# Designing a minibinder against a DUF3168 protein

A lone tryptophan sits in a strand near the end of the target, a DUF3168 domain-containing protein from Lactobacillales. It belongs to a largely hydrophobic site that also takes in the N-terminal methionine, the first helix and aromatic residues on other strands. The starting design, an 84-residue minibinder, laid its own first helix across this site. All structures and binding changes here were predicted by computer, not observed in an experiment.

Target sequence: MIDLISELTTAFRTVVPESFYLKNNKETVIYPYLTFSYTGEPLAKNIKGFYLDVDIFDDNGKDNERIEQAMSQLVDFVDNDDNRIMTDELFIRFDYIKPNPIPTNSDTLQRRYAQIYVRADWRNK

Starting design: NPFSKYSEKQQFFIQAVGMLAQMAADEADPKERAKAFQEIREDIEKKAKDDPKLRDQLLKIVDDFEKSGDVRALLEAVDELMNQ

Folding the sequences together gives this model.
């Protein structure tokens, strides 16, 4: 149970090296970066699954190629069945990803949003 | 985060308590919800056994959230703890 954030953070860092739970607290922000957070109830009432809200941010002006590539790599990561996390205490599956088809840029930053459905099983509970 | 006395690994542990508490509160069955909160307390006892002050602070955060259900207060308390 306790390793959930570290394992998710490590996994997302294989896709976007600057990945953080909730917010990027670094003094010097490196772009692109990813944040993830827990969002609400599981999709199915009897499954130990949950949604993550995932945002990718970039500061590349009108050139969206880098942020679109980061989102595409995240989609490919989630869609790859081999990217399960297996530790002594924790098993995590990334079931699917729903990217927002319309970019949600802010006034100062490029931003892309996706929702990821995750299932976590605690081994030896 | 750069001002926290806690290592990155300890910050992950503190944040995981917060996330797991939110997931426990979303359990609709009151008995399963109580069991989920108790499992979080047991993990705190195990993982913070060598840091009684951190253990007690995390247990208080969990107890307060189980009573209030206030997600904003939970996340603020977690952030304040990490920034000590």
């Amino acid at each position: 149970m306790i390793d959930l954030i570290s394992e998710l953070t490590t996994a997302f860092r294989t896709v976007v090296p600057e990945s953080f739970y909730l917010k990027n607290n670094k003094e010097t922000v490196i772009y692109p970066y990813l944040t993830f957070s827990y969002t609400g109830e599981p999709l199915a009432k009897n499954i130990k699954g949950f949604y993550l809200d995932v945002d990718i941010f970039d500061d590349n002006g009108k050139d969206n190629e880098r942020i679109e590539q980061a989102m595409s790599q995240l989609v490919d990561f989630v869609d790859n069945d081999d990217n399960r996390i297996m530790t002594d205490e924790l098993f995590i599956r990334f079931d699917y990803i729903k990217p927002n088809p319309i970019p949600t840029n802010s006034d100062t930053l490029q931003r892309r949003y996706a929702q990821i459905y995750v299932r976590a099983d605690w081994r030896n509970k | 985060n750069p001002f926290s006395k806690y290592s990155e690994k300890q910050q992950f542990f503190i944040q995981a308590v917060g996330m797991l508490a939110q997931m426990a509160a979303d359990e609709a069955d009151p008995k399963e919800r109580a069991k989920a909160f108790q499992e979080i307390r047991e993990d705190i006892e195990k993982k913070a056994k060598d840091d009684p002050k951190l253990r007690d602070q995390l247990l208080k955060i969990v107890d307060d959230f189980e009573k209030s259900g206030d997600v904003r207060a939970l996340l603020e308390a977690v952030d304040e703890l990490m920034n000590q």

Trial 1. The binder received N to L at position 1, E to Y at position 8 and E to W at position 27. N1 had touched target N25, E8 had formed a salt bridge with target R13, and E27 had no regular partner. The variant was predicted to fall far short of the starting design, which remained the working design. It could not be placed reliably on the target. Losing the salt bridge may have contributed, but no change was tested separately.

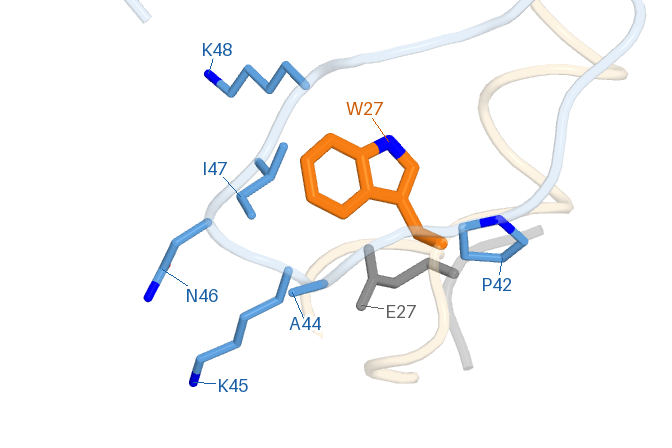
E to W at position 27 near target P42, K45 and K48, with the old side chain gray, the new one orange and target residues blue. Dashes in these pictures mark polar contacts in a single prediction; the description keeps to bonds found in a majority of the models.

Trial 2. The change was A to S at position 16, in the binder's first helix, where alanine had rested against target I2 and I5. It made predicted binding much stronger and was kept. Serine retained those contacts and added hydrogen bonds to the backbone of the same residues, while binder M19 reached target L8. A small hydroxyl probably satisfied exposed backbone at the start of the target's helix without crowding it.

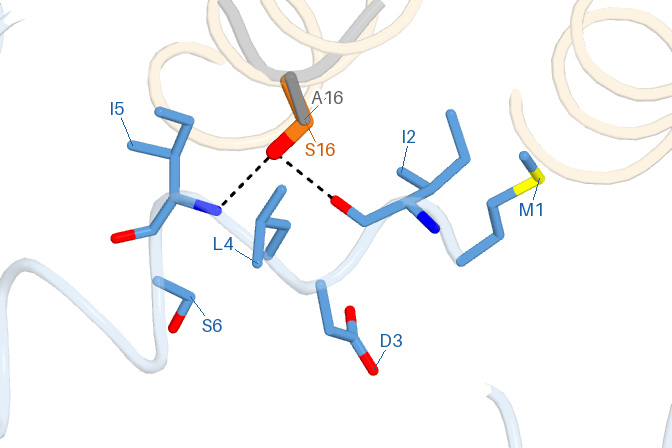
A to S at position 16, beside target M1 through S6.

Trial 3. The first helix took F to L at position 12, M to L at position 19 and L to Y at position 20. F12 had touched target I5, S6 and T9; M19, target L4, I5, L8, Y21, Y38 and F50; and L20, target M1, I2 and W122. The effect on predicted binding was positive, and all three were carried forward. The leucines reached less of the target, L12 meeting I5 and L19 meeting L4, I5 and Y38, and binder E8 lost its salt bridge. Y20, however, lay against target M1, L4 and W122 and hydrogen-bonded to W122 and the M1 backbone. Those bonds may have outweighed the losses, though the credit belonged to the set.

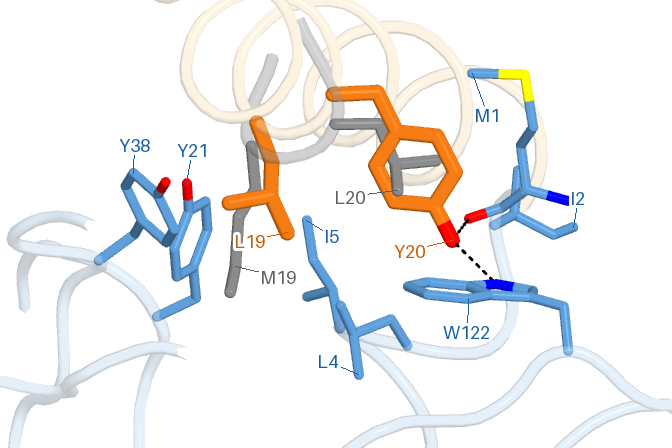
M to L at position 19 and L to Y at position 20, with target M1, L4, Y38 and W122.

Trial 4. Next came V to I at position 17, Y to L at position 20 and M to F at position 23. V17 had no lasting target contact, Y20 had bonded to target M1 and W122, and M23 had nestled against target L4, Y38 and F50. The set greatly weakened predicted binding and was dropped. No dependable bound arrangement emerged. Leucine cannot make tyrosine's hydrogen bonds, and a rigid ring may have fitted poorly where flexible methionine had been.

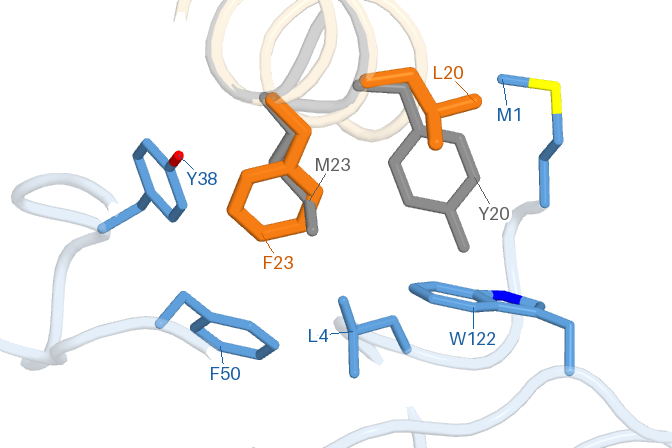
M to F at position 23 and Y to L at position 20, overlaid on the earlier pose near target Y38, F50 and W122.

Trial 5. D to M at position 26 replaced a first-helix aspartate that had hydrogen-bonded to target Y38 and touched target E41. The variant's predicted binding fell far below that of the working design, and its placement was uncertain. Methionine is a poor hydrogen-bond acceptor, which suggests that the bond to Y38 mattered. Aspartate stayed.

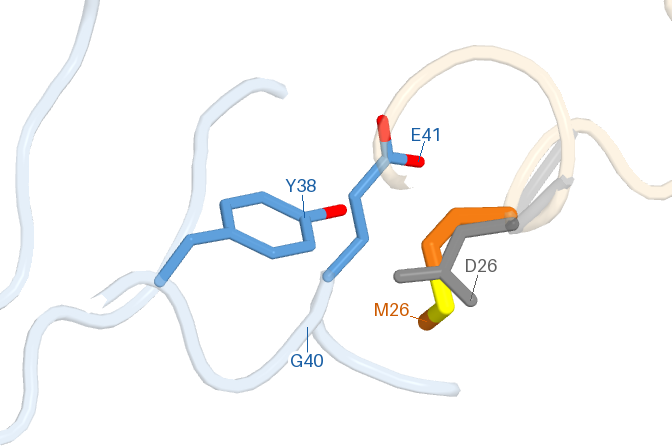
D to M at position 26, overlaid on the earlier pose near target Y38, G40 and E41.

Trial 6. The changes were K to Y at position 47, D to Q at position 56 and V to A at position 78, in the binder's second, third and fourth helices. K47 had only grazed target M1, and the others had no regular partner. As a result of these changes, predicted affinity was gained, and all three joined the working design. None of the new side chains held a target contact, although binder K9 now met target I2 and binder F13 met target M1. The helices may have settled differently, but the contacts gave no direct explanation.

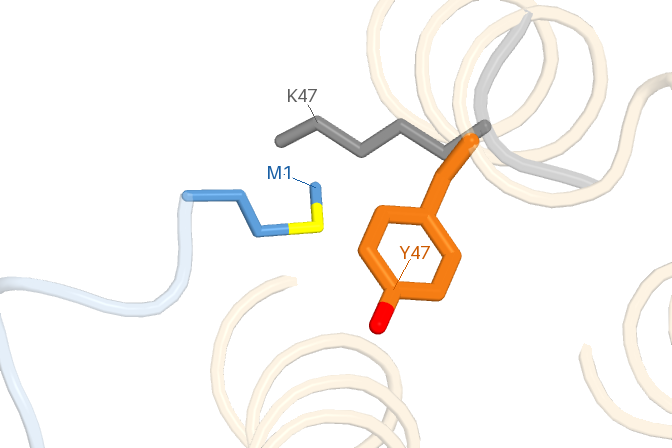
K to Y at position 47, with target M1.

Trial 7. The binder took L to R at position 12, F to Y at position 13 and Y to Q at position 20. By now L12 touched target I2 and I5, F13 covered target M1 and I2, and Y20 bridged target M1 and W122. When assessed, the variant was predicted to underperform the working design badly and was set aside. It found no clear position on the target, perhaps because every change brought a more polar group to a hydrophobic patch.

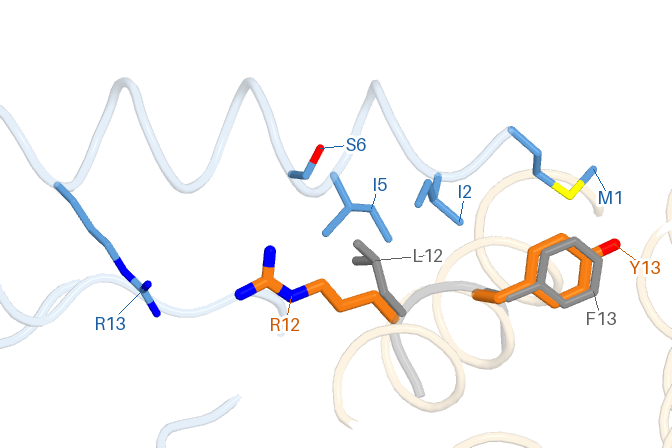
L to R at position 12 and F to Y at position 13, overlaid on the earlier pose near target M1, I2 and I5.

Trial 8. K to E at position 60 reversed a charge in the binder's third helix, where lysine had no lasting target contact. It made predicted binding about the same and was not kept. Glutamate found no partner either, which probably explains the indifference.

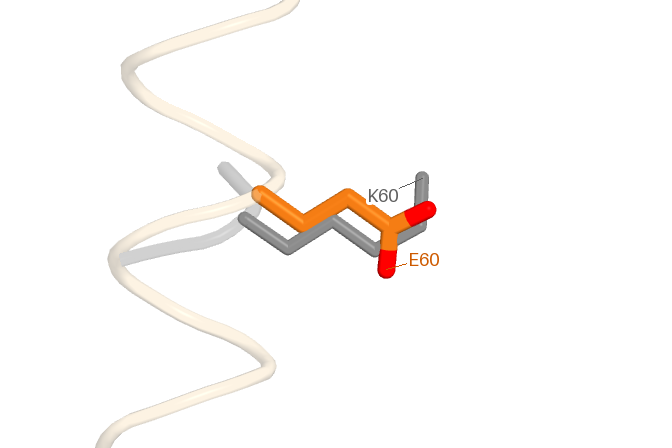
K to E at position 60, with no target residue near enough to draw.

Trial 9. This trial combined L to F at position 19, Y to L at position 20 and A to E at position 34. L19 had sat against target L4, I5 and Y38, and Y20 against target M1, L4 and W122, while A34, in the second helix, had no regular partner. The effect on predicted binding was strongly negative, so the working design stood. The complex could not be modelled with confidence. Crowding at position 19 and the loss of tyrosine's hydrogen bonds were both plausible causes.

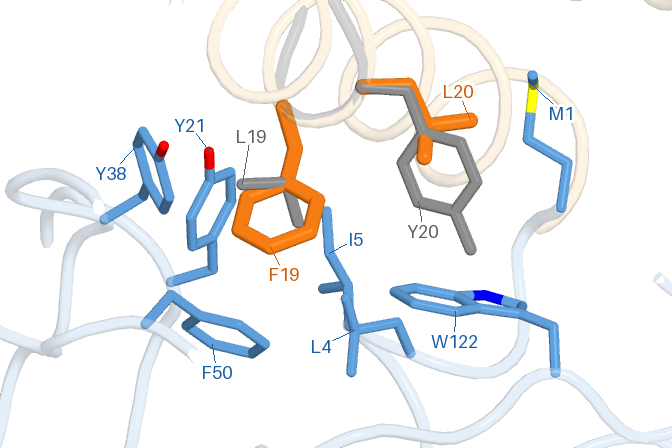
L to F at position 19 and Y to L at position 20, overlaid on the earlier pose near target L4, I5, Y38 and W122.

Trial 10. The changes were F to Y at position 13, Y to N at position 20 and D to I at position 26. F13 had covered target M1 and I2, Y20 had bonded to target M1 and W122, and D26 to target Y38. Together they sharply weakened predicted binding, gave no reliable placement and were discarded. Asparagine was probably too short to stand in for tyrosine, and isoleucine's side chain cannot hydrogen-bond.

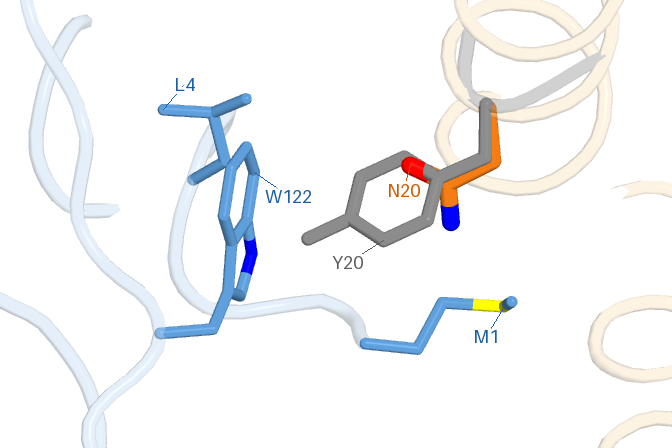
Y to N at position 20, overlaid on the earlier pose near target M1, L4 and W122.

Trial 11. The first helix received L to F at position 12, Q to R at position 15 and S to R at position 16. L12 had touched target I2 and I5, Q15 had met target Y21, and S16 by now lay against target M1 and I2. The variant's predicted binding trailed the working design's by a wide margin, and it was dropped. Its position was unresolved, but three larger side chains may have held the helix off the target.

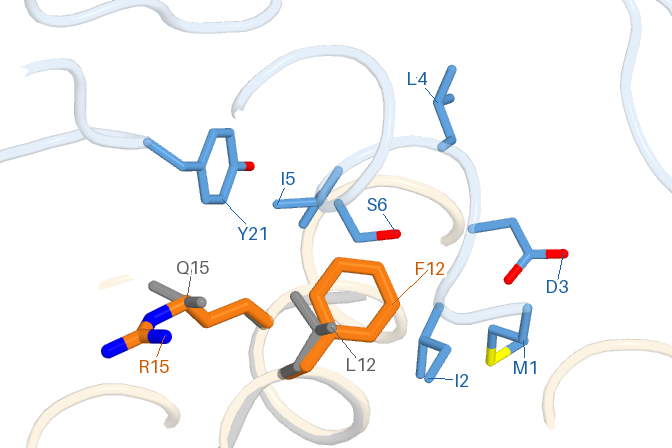
L to F at position 12 and Q to R at position 15, overlaid on the earlier pose near target I2, I5 and Y21.

Trial 12. Y to L at position 20 was made alone, replacing the ring that had lain against target M1, L4 and W122. Much predicted affinity was lost as a result, and tyrosine stayed. No convincing complex formed, which suggests that the design had come to rely on tyrosine's packing and its hydrogen bonds to M1 and W122. This change could by itself have accounted for trials 4 and 9, leaving their other changes unjudged.

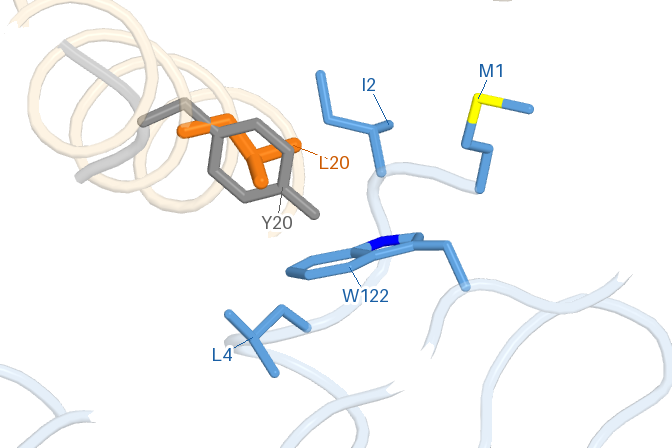
Y to L at position 20, with target M1, I2, L4 and W122.

Trial 13. K to E at position 46 altered a second-helix residue with no regular target partner. On assessment, the binder was predicted to perform much like the working design, which was retained. Glutamate also stayed out of the interface, so its charge probably mattered little.

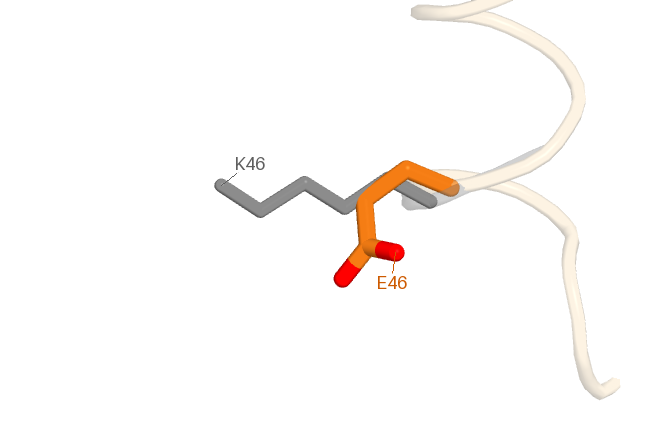
K to E at position 46, with no target residue within drawing range.

Trial 14. L to F at position 12 restored the starting residue where leucine had touched target I2 and I5. It made predicted binding much weaker, left the placement uncertain and was not kept. Phenylalanine had been accommodated in the early designs, so its bulk probably became a liability only after other positions changed.

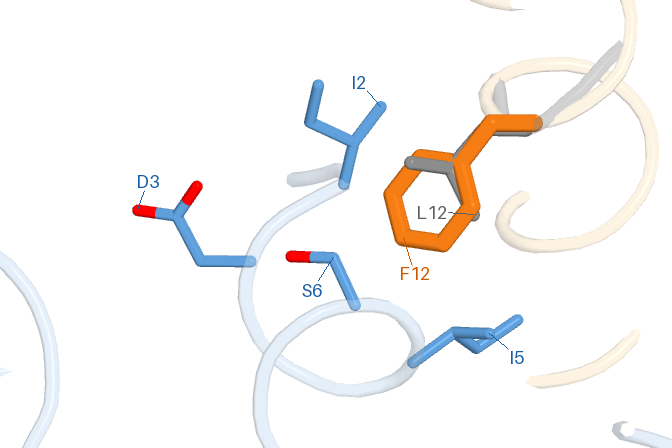
L to F at position 12, overlaid on the earlier pose near target I2, I5 and S6.

Trial 15. The binder took F to S at position 3, Q to N at position 22 and D to M at position 26. F3, in the opening loop, had brushed target E27, Q22 had leaned on target Y38, and D26 had hydrogen-bonded to that tyrosine. The predicted effect on binding was strongly negative, with no dependable complex, and the set was dropped. The change at position 26 had been harmful alone in trial 5 and may have sufficed here.

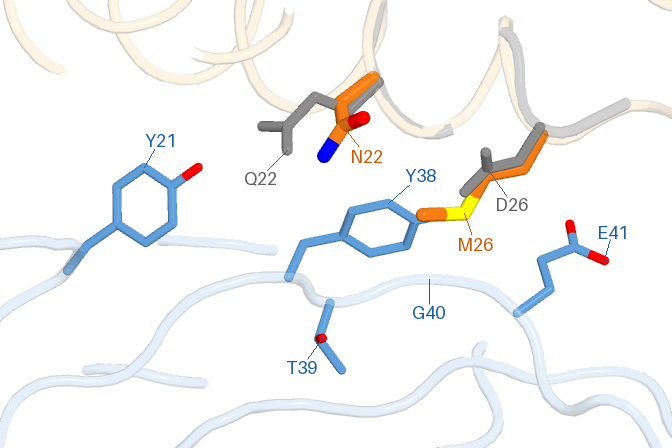
D to M at position 26 and Q to N at position 22, overlaid on the earlier pose near target Y21, Y38 and E41.

Trial 16. The changes were L to Y at position 12, L to F at position 19 and Q to S at position 22. L12 had met target I2 and I5; L19, target L4, I5 and Y38; and Q22, target Y38. They greatly weakened predicted binding and were discarded. The binder had no clear resting place, possibly because aromatic rings were too bulky for the spaces the leucines had filled.

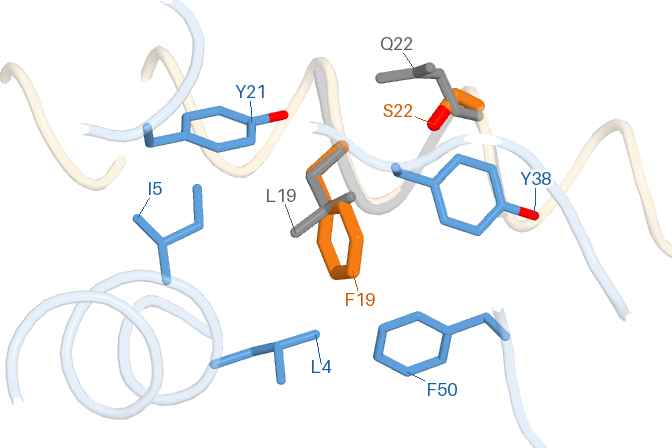
L to F at position 19 and Q to S at position 22, overlaid on the earlier pose near target L4, I5 and Y38.

Trial 17. This trial joined Q to E at position 15, Q to N at position 22 and D to E at position 26. Q15 had touched target Y21, while Q22 and D26 had engaged target Y38. The variant's predicted binding was far poorer than the working design's, and it was dropped. It could not be positioned reliably. Although each change was conservative, exact length and charge may have mattered beside these tyrosines.

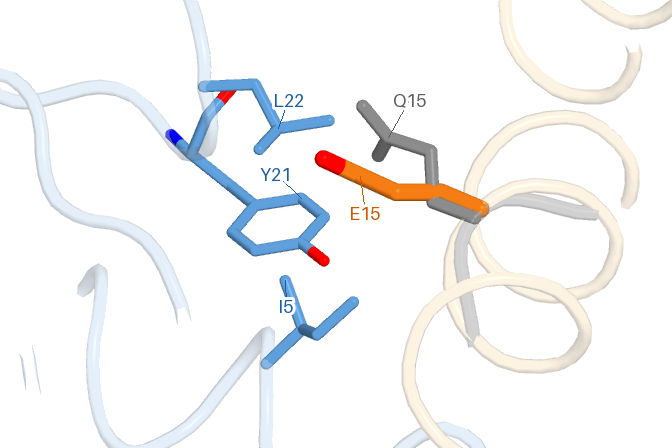
Q to E at position 15, overlaid on the earlier pose near target I5, Y21 and L22.

The best design overall came from trial 6 and also carried the changes of trials 2 and 3. It was predicted to bind far better than the start, with a confidently modelled interface.

Final design: NPFSKYSEKQQLFIQSVGLYAQMAADEADPKERAKAFQEIREDIEKYAKDDPKLRQQLLKIVDDFEKSGDVRALLEAADELMNQ

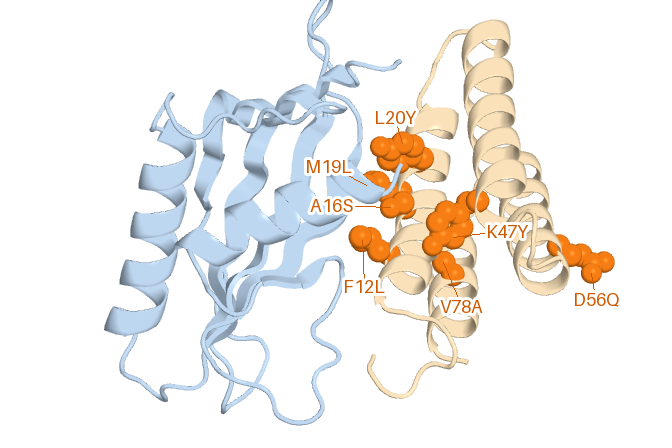
The final complex, with the target pale blue, the binder pale orange and side chains that differ from the start as orange spheres.

The predictions favored a binder whose first helix carried the interface. The clearest preferences, each tested alone, were tyrosine at position 20 to pack against and hydrogen-bond with target M1 and W122, aspartate at 26 to bond with target Y38, leucine at 12 against target I2 and I5, and serine at 16. That serine remained close to target M1 and I2, although its early hydrogen bonds were absent from the final model. Hydrophobic F13, L19 and M23 completed the binder's face, with Q15 and Q22 beside the target's tyrosines, but these were only ever changed in groups.

Charge reversals outside the interface made little predicted difference. The models favored avoiding hydrophobic replacements for the hydrogen-bonding residues at 20 and 26, an aromatic ring at 12 in the refined interface and, less certainly, added bulk or charge along the rest of that helix face.